Student: How does a binder grip a surface that mixes greasy helix side chains, charged groups and a strand whose backbone needs hydrogen-bond partners? That is the problem at this site on a bacterial antibiotic biosynthesis monooxygenase.

The target is: MVVVVFRSRLKEGGEAELGKVGMRMYELASAMPGFLSYKDFVAEDGENVSIIEFDSIETVDAWREHPEHREAQRRARTEFFTEYQIQVCTPVRERAFKG

The starting nanobody is: EVQLVESGGGLVQAGGSLRLFCAASGFTYDSPASAWLRQAPGKRREWVADILLSGRTSYADSVKDRFTISRDNAKNTVSLQMNSLKPEDTAIYFCARTRLGNYDRRDRSERQYAYWGQGTQVTVSS

Modelled complex:
């Protein structure tokens, strides 16, 4: 299992167009054969964090190399974000509780 | 407005077959998962089958090899072919879809689903 953590901060004024591109990126992730989960968070200081889980690194690489995702990343660097960081992780230790 | 509408339910004898249909309208995105759930009299709603945007399908053990979920993207419908029906398959069958951006494939609970149809009754007589 692979966990992708995407942190970002938006440029002022880019919210509408980012919303459209972001929804498409979620659709692309969901269409990948090894897709497990996708969830977004917003911190109190305005930072966005997406946590996406896949069953393998090959699935992550396929998602990253999709032409629409590559174009979205190009636009992200110039149009949407003042900064972002991507970490592609494997769990070292896991524990879960269900109430 | 988003709507899911089930059809195809009815009364059938044990060993028979039915095909349920779920027509969707008003969605502006593709849901990560579409599913069928069912509720038998006096019981909680239980997950039956799902189909992911990738095309991957999964089934509850109780219906495996008898039920087949499929999707027709041109008609924006999801269907459930139910073969070799048993009296214990008697239930109200609901179609459901997840919202974008809050989906975990490992969670089969009804909390995963944001959109629900009204349900269609399937009754299997012995």
């Amino acid at each position: 299992m692979v966990v992708v953590v995407f942190r970002s901060r938006l440029k002022e004024g880019g919210e509408a167009e980012l919303g459209k591109v972001g929804m498409r990126m979620y659709e692309l992730a969901s269409a990948m054969p090894g897709f497990l989960s996708y969830k977004d968070f917003v911190a109190e200081d305005g930072e966005n964090v997406s946590i996406i889980e896949f069953d393998s690194i090959e699935t992550v690489d396929a998602w990253r190399e999709h032409p629409e995702h590559r174009e979205a990343q190009r636009r992200a660097r110039t149009e949407f974000f003042t900064e972002y960081q991507i970490q592609v992780c494997t769990p070292v230790r896991e524990r879960a509780f269900k109430g | 407005e988003v709507q899911l509408v089930e059809s195809g339910g009815g009364l059938v004898q044990a060993g028979g077959s039915l095909r349920l249909f779920c027509a969707a309208s008003g969605f502006t995105y593709d849901s990560p998962a579409s599913a069928w759930l069912r509720q038998a009299p006096g019981k909680r709603r239980e997950w039956v089958a799902d189909i992911l945007l990738s095309g991957r399908t999964s089934y509850a053990d109780s219906v495996k090899d008898r039920f087949t979920i499929s999707r027709d993207n041109a008609k924006n419908t999801v269907s459930l072919q139910m073969n070799s029906l048993k009296p214990e398959d008697t239930a109200i069958y609901f179609c459901a879809r997840t919202r974008l951006g809050n989906y975990d494939r490992r969670d089969r609970s009804e909390r995963q689903y944001a959109y629900w149809g009204q349900g269609t009754q399937v009754t299997v007589s012995s």

Tutor: Every structure and binding outcome here is computed, not measured. Numbering runs sequentially along each chain, with no antibody scheme, and residues are the binder's unless assigned to the target. Each candidate is built on and compared with the template, the best design so far.

Student: Suppose I claim that a candidate with Leu53 to Ala, Asp104 to Gly and Arg106 to Thr binds about as well as the template. True or false?

Tutor: False; it is predicted to bind far worse. In the template, Leu53 in CDR2 rests on target Ser30 and Ala31. In CDR3, Asp104 meets target Ser37, and Arg106 forms a salt bridge with target Glu53. The candidate has no reliable placement, and no single replacement can be blamed.

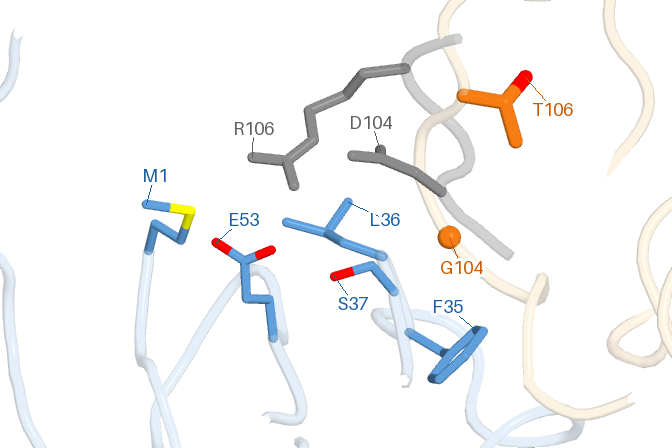
Asp104 to Gly and Arg106 to Thr are overlaid on the template's pose, with old side chains gray, new ones orange, and target residues including Ser37 and Glu53 blue. The close-ups each come from a single predicted structure, whose polar contacts are dashed; some don't hold up in repeat predictions, and the text doesn't count them.

Student: Should Asp30 to His go into affinity maturation?

Tutor: Yes; it seems to boost predicted binding. This CDR1 aspartate puts a negative charge beside target Glu27. Histidine keeps the backbone hydrogen bond to that glutamate, adds another hydrogen bond and packs against it, probably relieving repulsion too. This becomes the template.

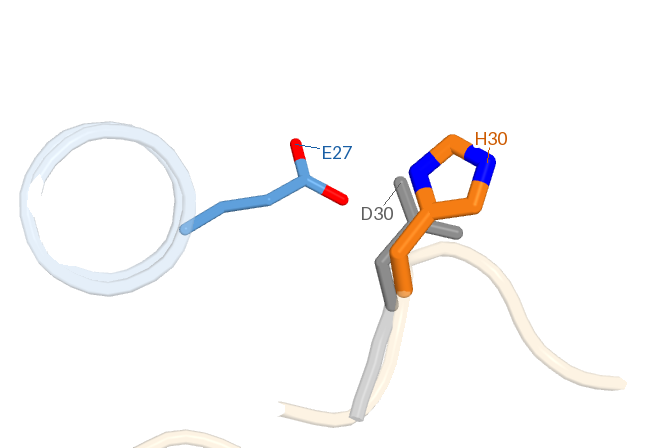
Asp30 to His is shown beside target Glu27.

Student: In what direction, if any, does Gly101 to Phe move binding?

Tutor: Predicted binding stays about level. The CDR3 glycine only grazes target Tyr26 and Tyr38. Phenylalanine packs against both, plus target Gly22, Met23 and Asp40, and bonds backbone to backbone with that aspartate. But the binder shifts and His30 loses its hydrogen bonds, perhaps cancelling the gain. The template stays.

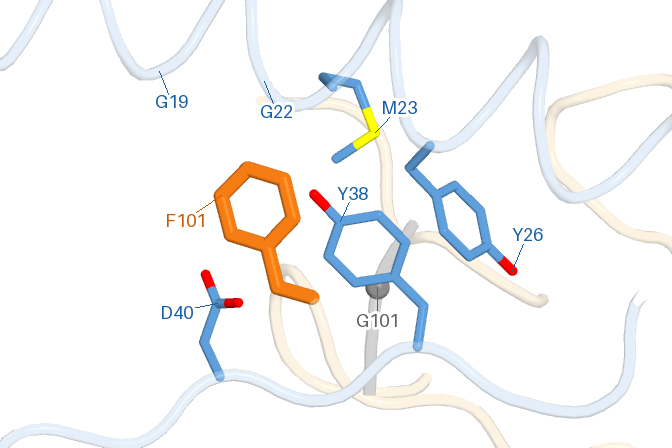
Gly101 to Phe is shown with target Gly22, Met23, Tyr26, Tyr38 and Asp40.

Student: How does Leu53 to Phe change affinity?

Tutor: It probably lowers it, by this prediction. The ring contacts target Glu27 and Ala31 instead of Ser30 and Ala31, and His30 loses a hydrogen bond. It may be too bulky for this stretch of helix.

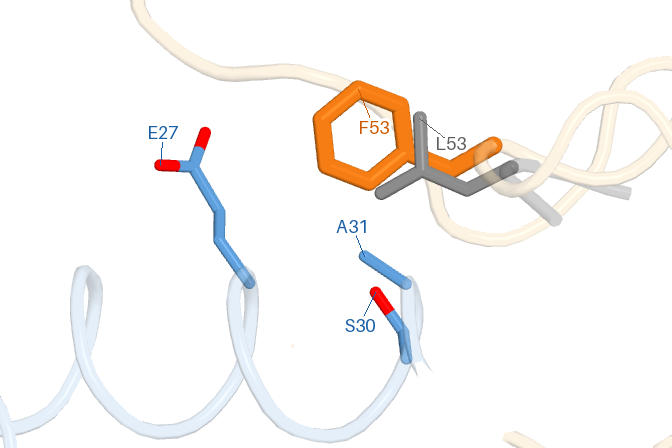
Leu53 to Phe is shown with target Glu27, Ser30 and Ala31.

Student: With Gly101 to Leu, would binding suffer?

Tutor: No, it is expected to hold steady. Leucine gains much the same contacts as phenylalanine, while His30 again loses its hydrogen bonds and Tyr29 leaves target Met23. It looks like another even trade and is not carried forward.

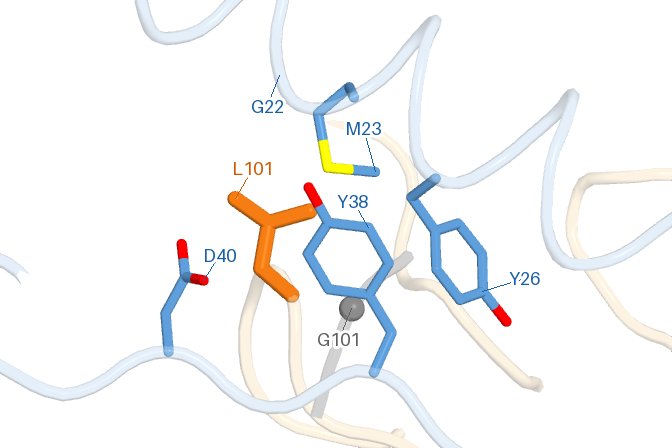
Gly101 to Leu is shown with target Gly22, Met23, Tyr26, Tyr38 and Asp40.

Student: Does Tyr103 to Val leave affinity intact?

Tutor: No, predicted affinity drops. Tyr103 in CDR3 lies against target Phe35 and pairs with the backbone of target Tyr38. Valine keeps both contacts and adds target Tyr26, but the pose moves and His30's hydrogen bonds go. A small branched side chain may substitute poorly for a flat ring.

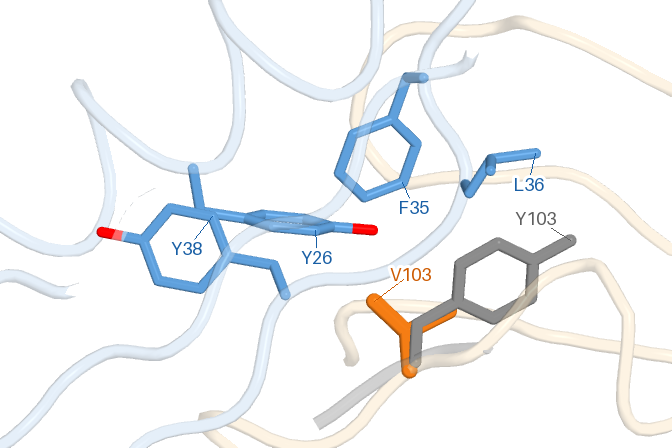
Tyr103 to Val is shown with target Tyr26, Phe35 and Tyr38.

Student: True or false: a candidate with Pro32 to Gln, Leu53 to Ser and Tyr103 to Val roughly matches the template?

Tutor: False; modelled binding is much weaker. Pro32 in CDR1 touches target Ser30, whereas glutamine finds no stable partner. Ser53 trades leucine's contacts for target Tyr26, which Val103 also reaches, and His30 loses its hydrogen bonds. Valine is unfavorable alone, but the other replacements' effects cannot be separated.

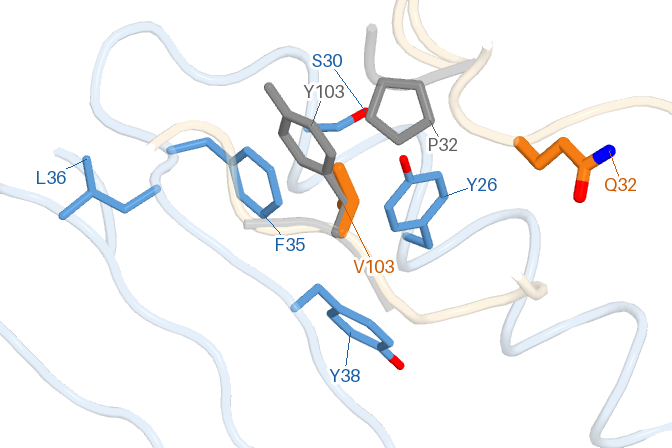
Tyr103 to Val and Pro32 to Gln are shown with target Tyr26, Ser30 and Phe35.

Student: Does Tyr103 to Ile belong in affinity maturation?

Tutor: No; it seems to undermine predicted binding severely. Isoleucine makes the same contacts as valine, while target Glu27 loses a hydrogen bond from His30 and packing from Leu100. Losing the ring may matter again, though the contacts do not explain so large a drop.

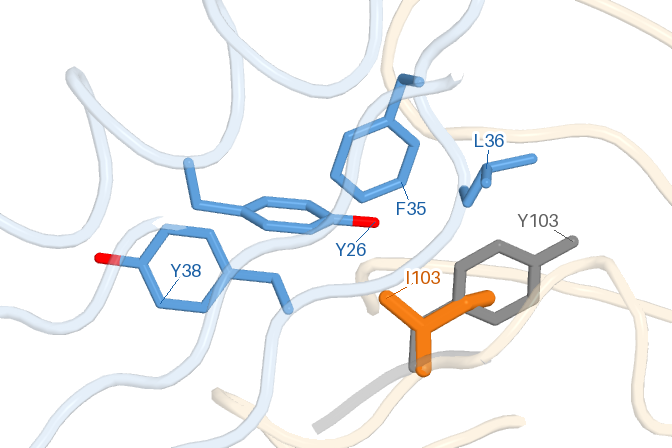
Tyr103 to Ile is shown with target Tyr26, Phe35 and Tyr38.

Student: Which way, if any, do Leu53 to His, Leu100 to Phe and Asp104 to Met move binding?

Tutor: Sharply downward, in the prediction. Leu100 in CDR3 normally nestles against target Met23, Tyr26 and Glu27, with Leu53 further along that helix and Asp104 on the strand. Larger side chains might crowd these spots, but without a trustworthy pose the cause stays open.

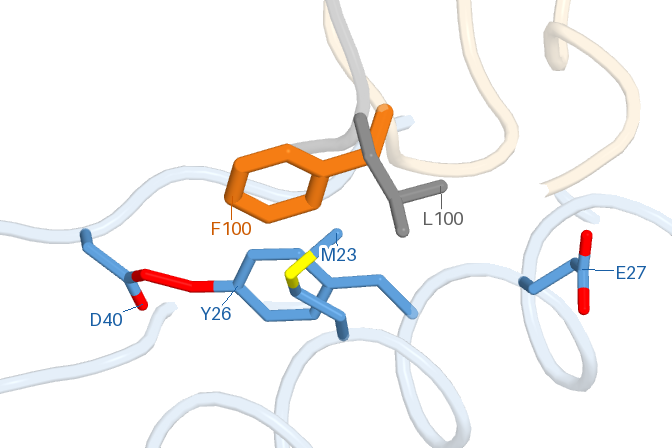
Leu100 to Phe is overlaid on the template's pose near target Met23, Tyr26 and Glu27.

Student: What does Arg106 to His do to affinity?

Tutor: It probably lowers it, as modelled. Histidine is shorter and mostly neutral, so the salt bridge to target Glu53 gives way to a glancing contact. Asp104 also leaves target Ser37.

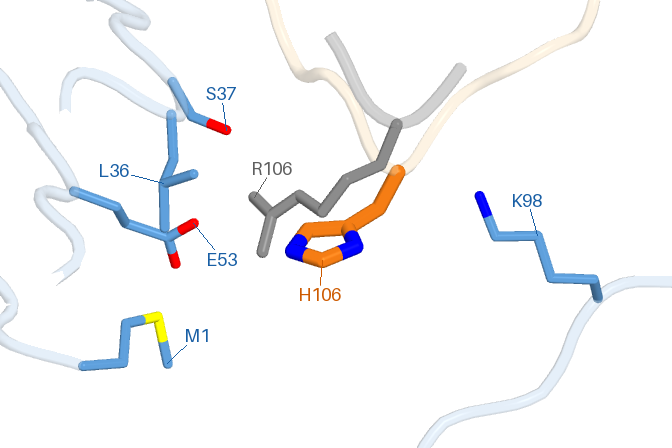
Arg106 to His is shown with target Leu36, Ser37 and Glu53.

Student: Would binding suffer with Arg106 to Tyr?

Tutor: Yes, predicted binding suffers greatly. Tyrosine only brushes target Met1, Glu53 and Lys98. The salt bridge disappears, as does Arg105's backbone hydrogen bond with target Leu36. Both replacements of Arg106 suggest that reach and positive charge matter here.

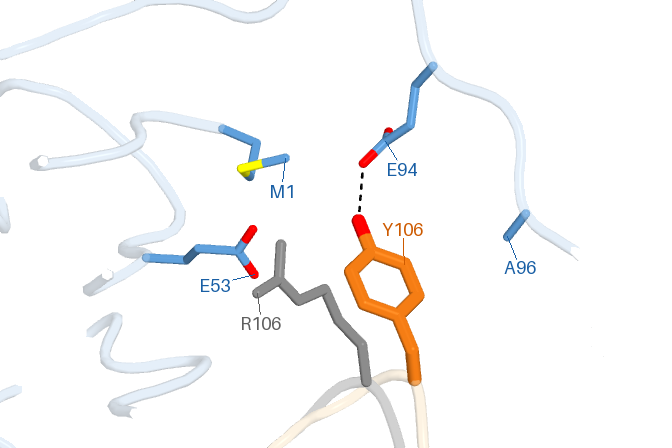
Arg106 to Tyr is shown near target Met1 and Glu53, with the template overlaid on the new pose.

Student: Is affinity intact after Ser54 to Lys?

Tutor: No, computed affinity falls. This CDR2 serine skims target residues Ser30 through Pro33. Lysine packs against target Ala31, but Leu53 loses its hold on target Ser30 and Ala31, and Leu100 leaves target Glu27. The long side chain may displace its neighbor.

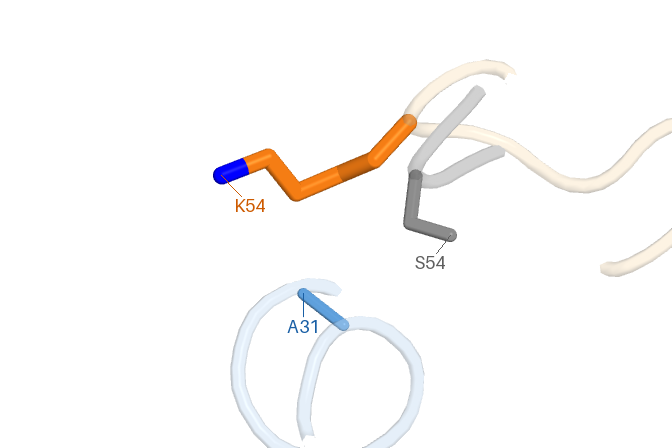
Ser54 to Lys is shown beside target Ala31, with the template overlaid on the new pose.

Student: Say I claim that the Asn102 to Tyr candidate and the template bind about equally. True or false?

Tutor: False; the candidate is predicted to bind better. This CDR3 position exchanges a backbone hydrogen bond with target Tyr38 for packing against target Lys39, whose long hydrocarbon stem plausibly suits a ring. The binder shifts, bringing Pro32 and Leu53 onto target Tyr26, although His30 loses its hydrogen bonds and Tyr29 leaves target Met23. This becomes the template.

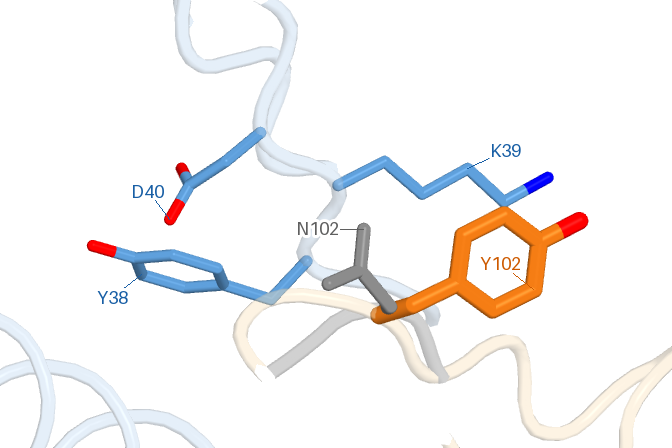
Asn102 to Tyr is shown with target Tyr38, Lys39 and Asp40.

Student: Should Leu53 to Tyr, Gly101 to Val and Arg106 to Lys go forward together?

Tutor: No; they seem to weaken predicted binding drastically. In the template, Leu53 contacts target Tyr26 and Glu27, Gly101 bonds to the backbone of target Asp40, and Arg106 engages target Leu36, Ser37 and Glu53. The candidate cannot be placed with confidence, so which contacts fail is unknown.

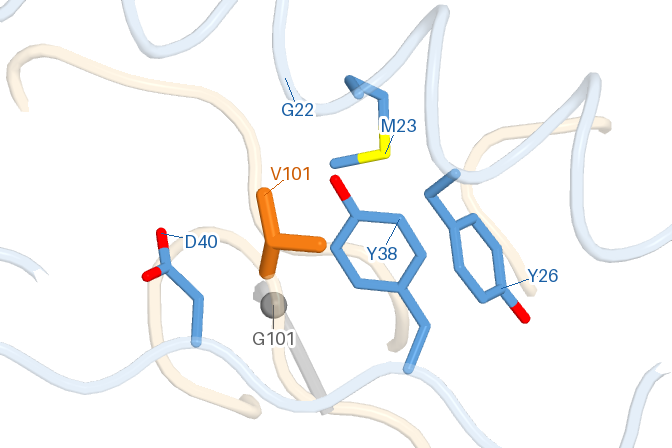
Gly101 to Val is shown with target Met23, Tyr26 and Asp40.

Student: In what direction, if any, does Tyr103 to Trp move binding?

Tutor: Downward, according to the prediction. Tryptophan keeps the contacts with target Phe35 and Tyr38 but swaps target Tyr26 for Leu36, against which Arg106 no longer packs. Being aromatic is apparently not enough; size seems to count too.

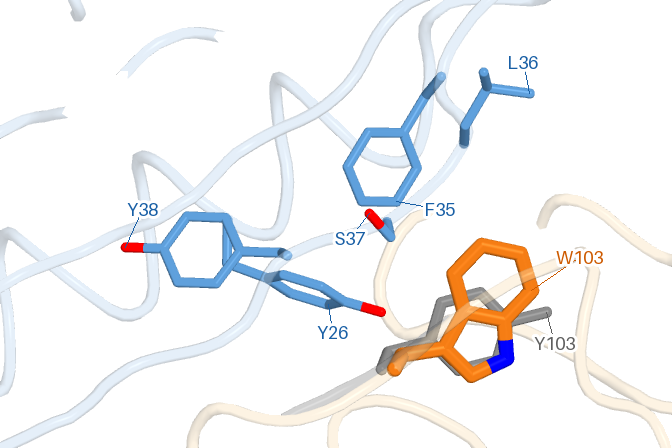
Tyr103 to Trp is shown with target Tyr26, Phe35, Leu36 and Tyr38.

Student: How do Pro32 to Met, Gly101 to Phe and Arg105 to Leu change affinity?

Tutor: They probably raise it, as modelled. Met32 keeps proline's contacts with target Tyr26 and adds target Met23. Phe101 retains the backbone bond to target Asp40 while covering target Gly19, Gly22 and Met23, where the glycines may leave room for a ring. Leu105 in CDR3 preserves arginine's packing and backbone bond with target Leu36. Added hydrophobic contact may explain the gain, but no replacement earns individual credit, and Phe101 alone is neutral on the earlier template. All three are kept.

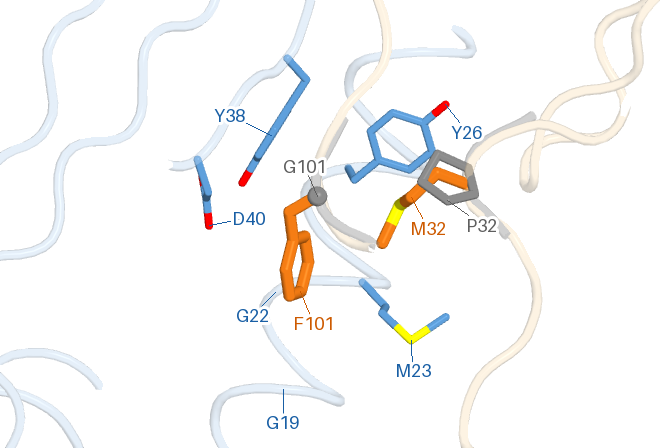
Gly101 to Phe and Pro32 to Met are shown with target Gly19, Gly22, Met23, Tyr26 and Asp40.

Student: Which design is best overall?

Tutor: The one combining Asp30 to His, Pro32 to Met, Gly101 to Phe, Asn102 to Tyr and Arg105 to Leu, which is predicted to bind far better than the starting nanobody.

Its sequence is: EVQLVESGGGLVQAGGSLRLFCAASGFTYHSMASAWLRQAPGKRREWVADILLSGRTSYADSVKDRFTISRDNAKNTVSLQMNSLKPEDTAIYFCARTRLFYYDLRDRSERQYAYWGQGTQVTVSS

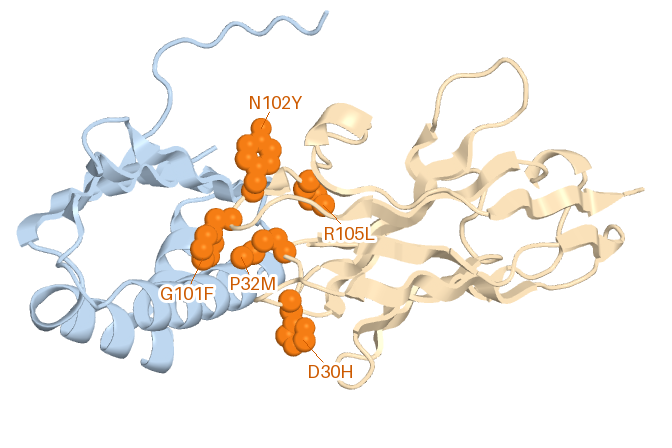
The final complex has the target in pale blue and the binder in pale orange, with side chains that differ from the start as orange spheres.

Student: So what does this target want from a binder?

Tutor: The predictions favor a CDR3 that follows the target strand, with backbone hydrogen bonds from positions 101, 103 and 105 to target Asp40, Tyr38 and Leu36. They favor tyrosine at 102 against target Lys39 and Phe41, tyrosine at 103 against target Tyr26 and Phe35, and arginine at 106 for target Glu53. On the helix, hydrophobic side chains at 32, 53, 100 and 101 gather around target Met23, while a small serine at 54 bonds to target Ser30.

They disfavor aspartate at 30 beside target Glu27, phenylalanine at 53, lysine at 54, beta-branched or oversized side chains at 103, and loss of the positive charge at 106. Extra contacts alone do not ensure better predicted binding, so weigh each replacement against what the rest of the interface gives up.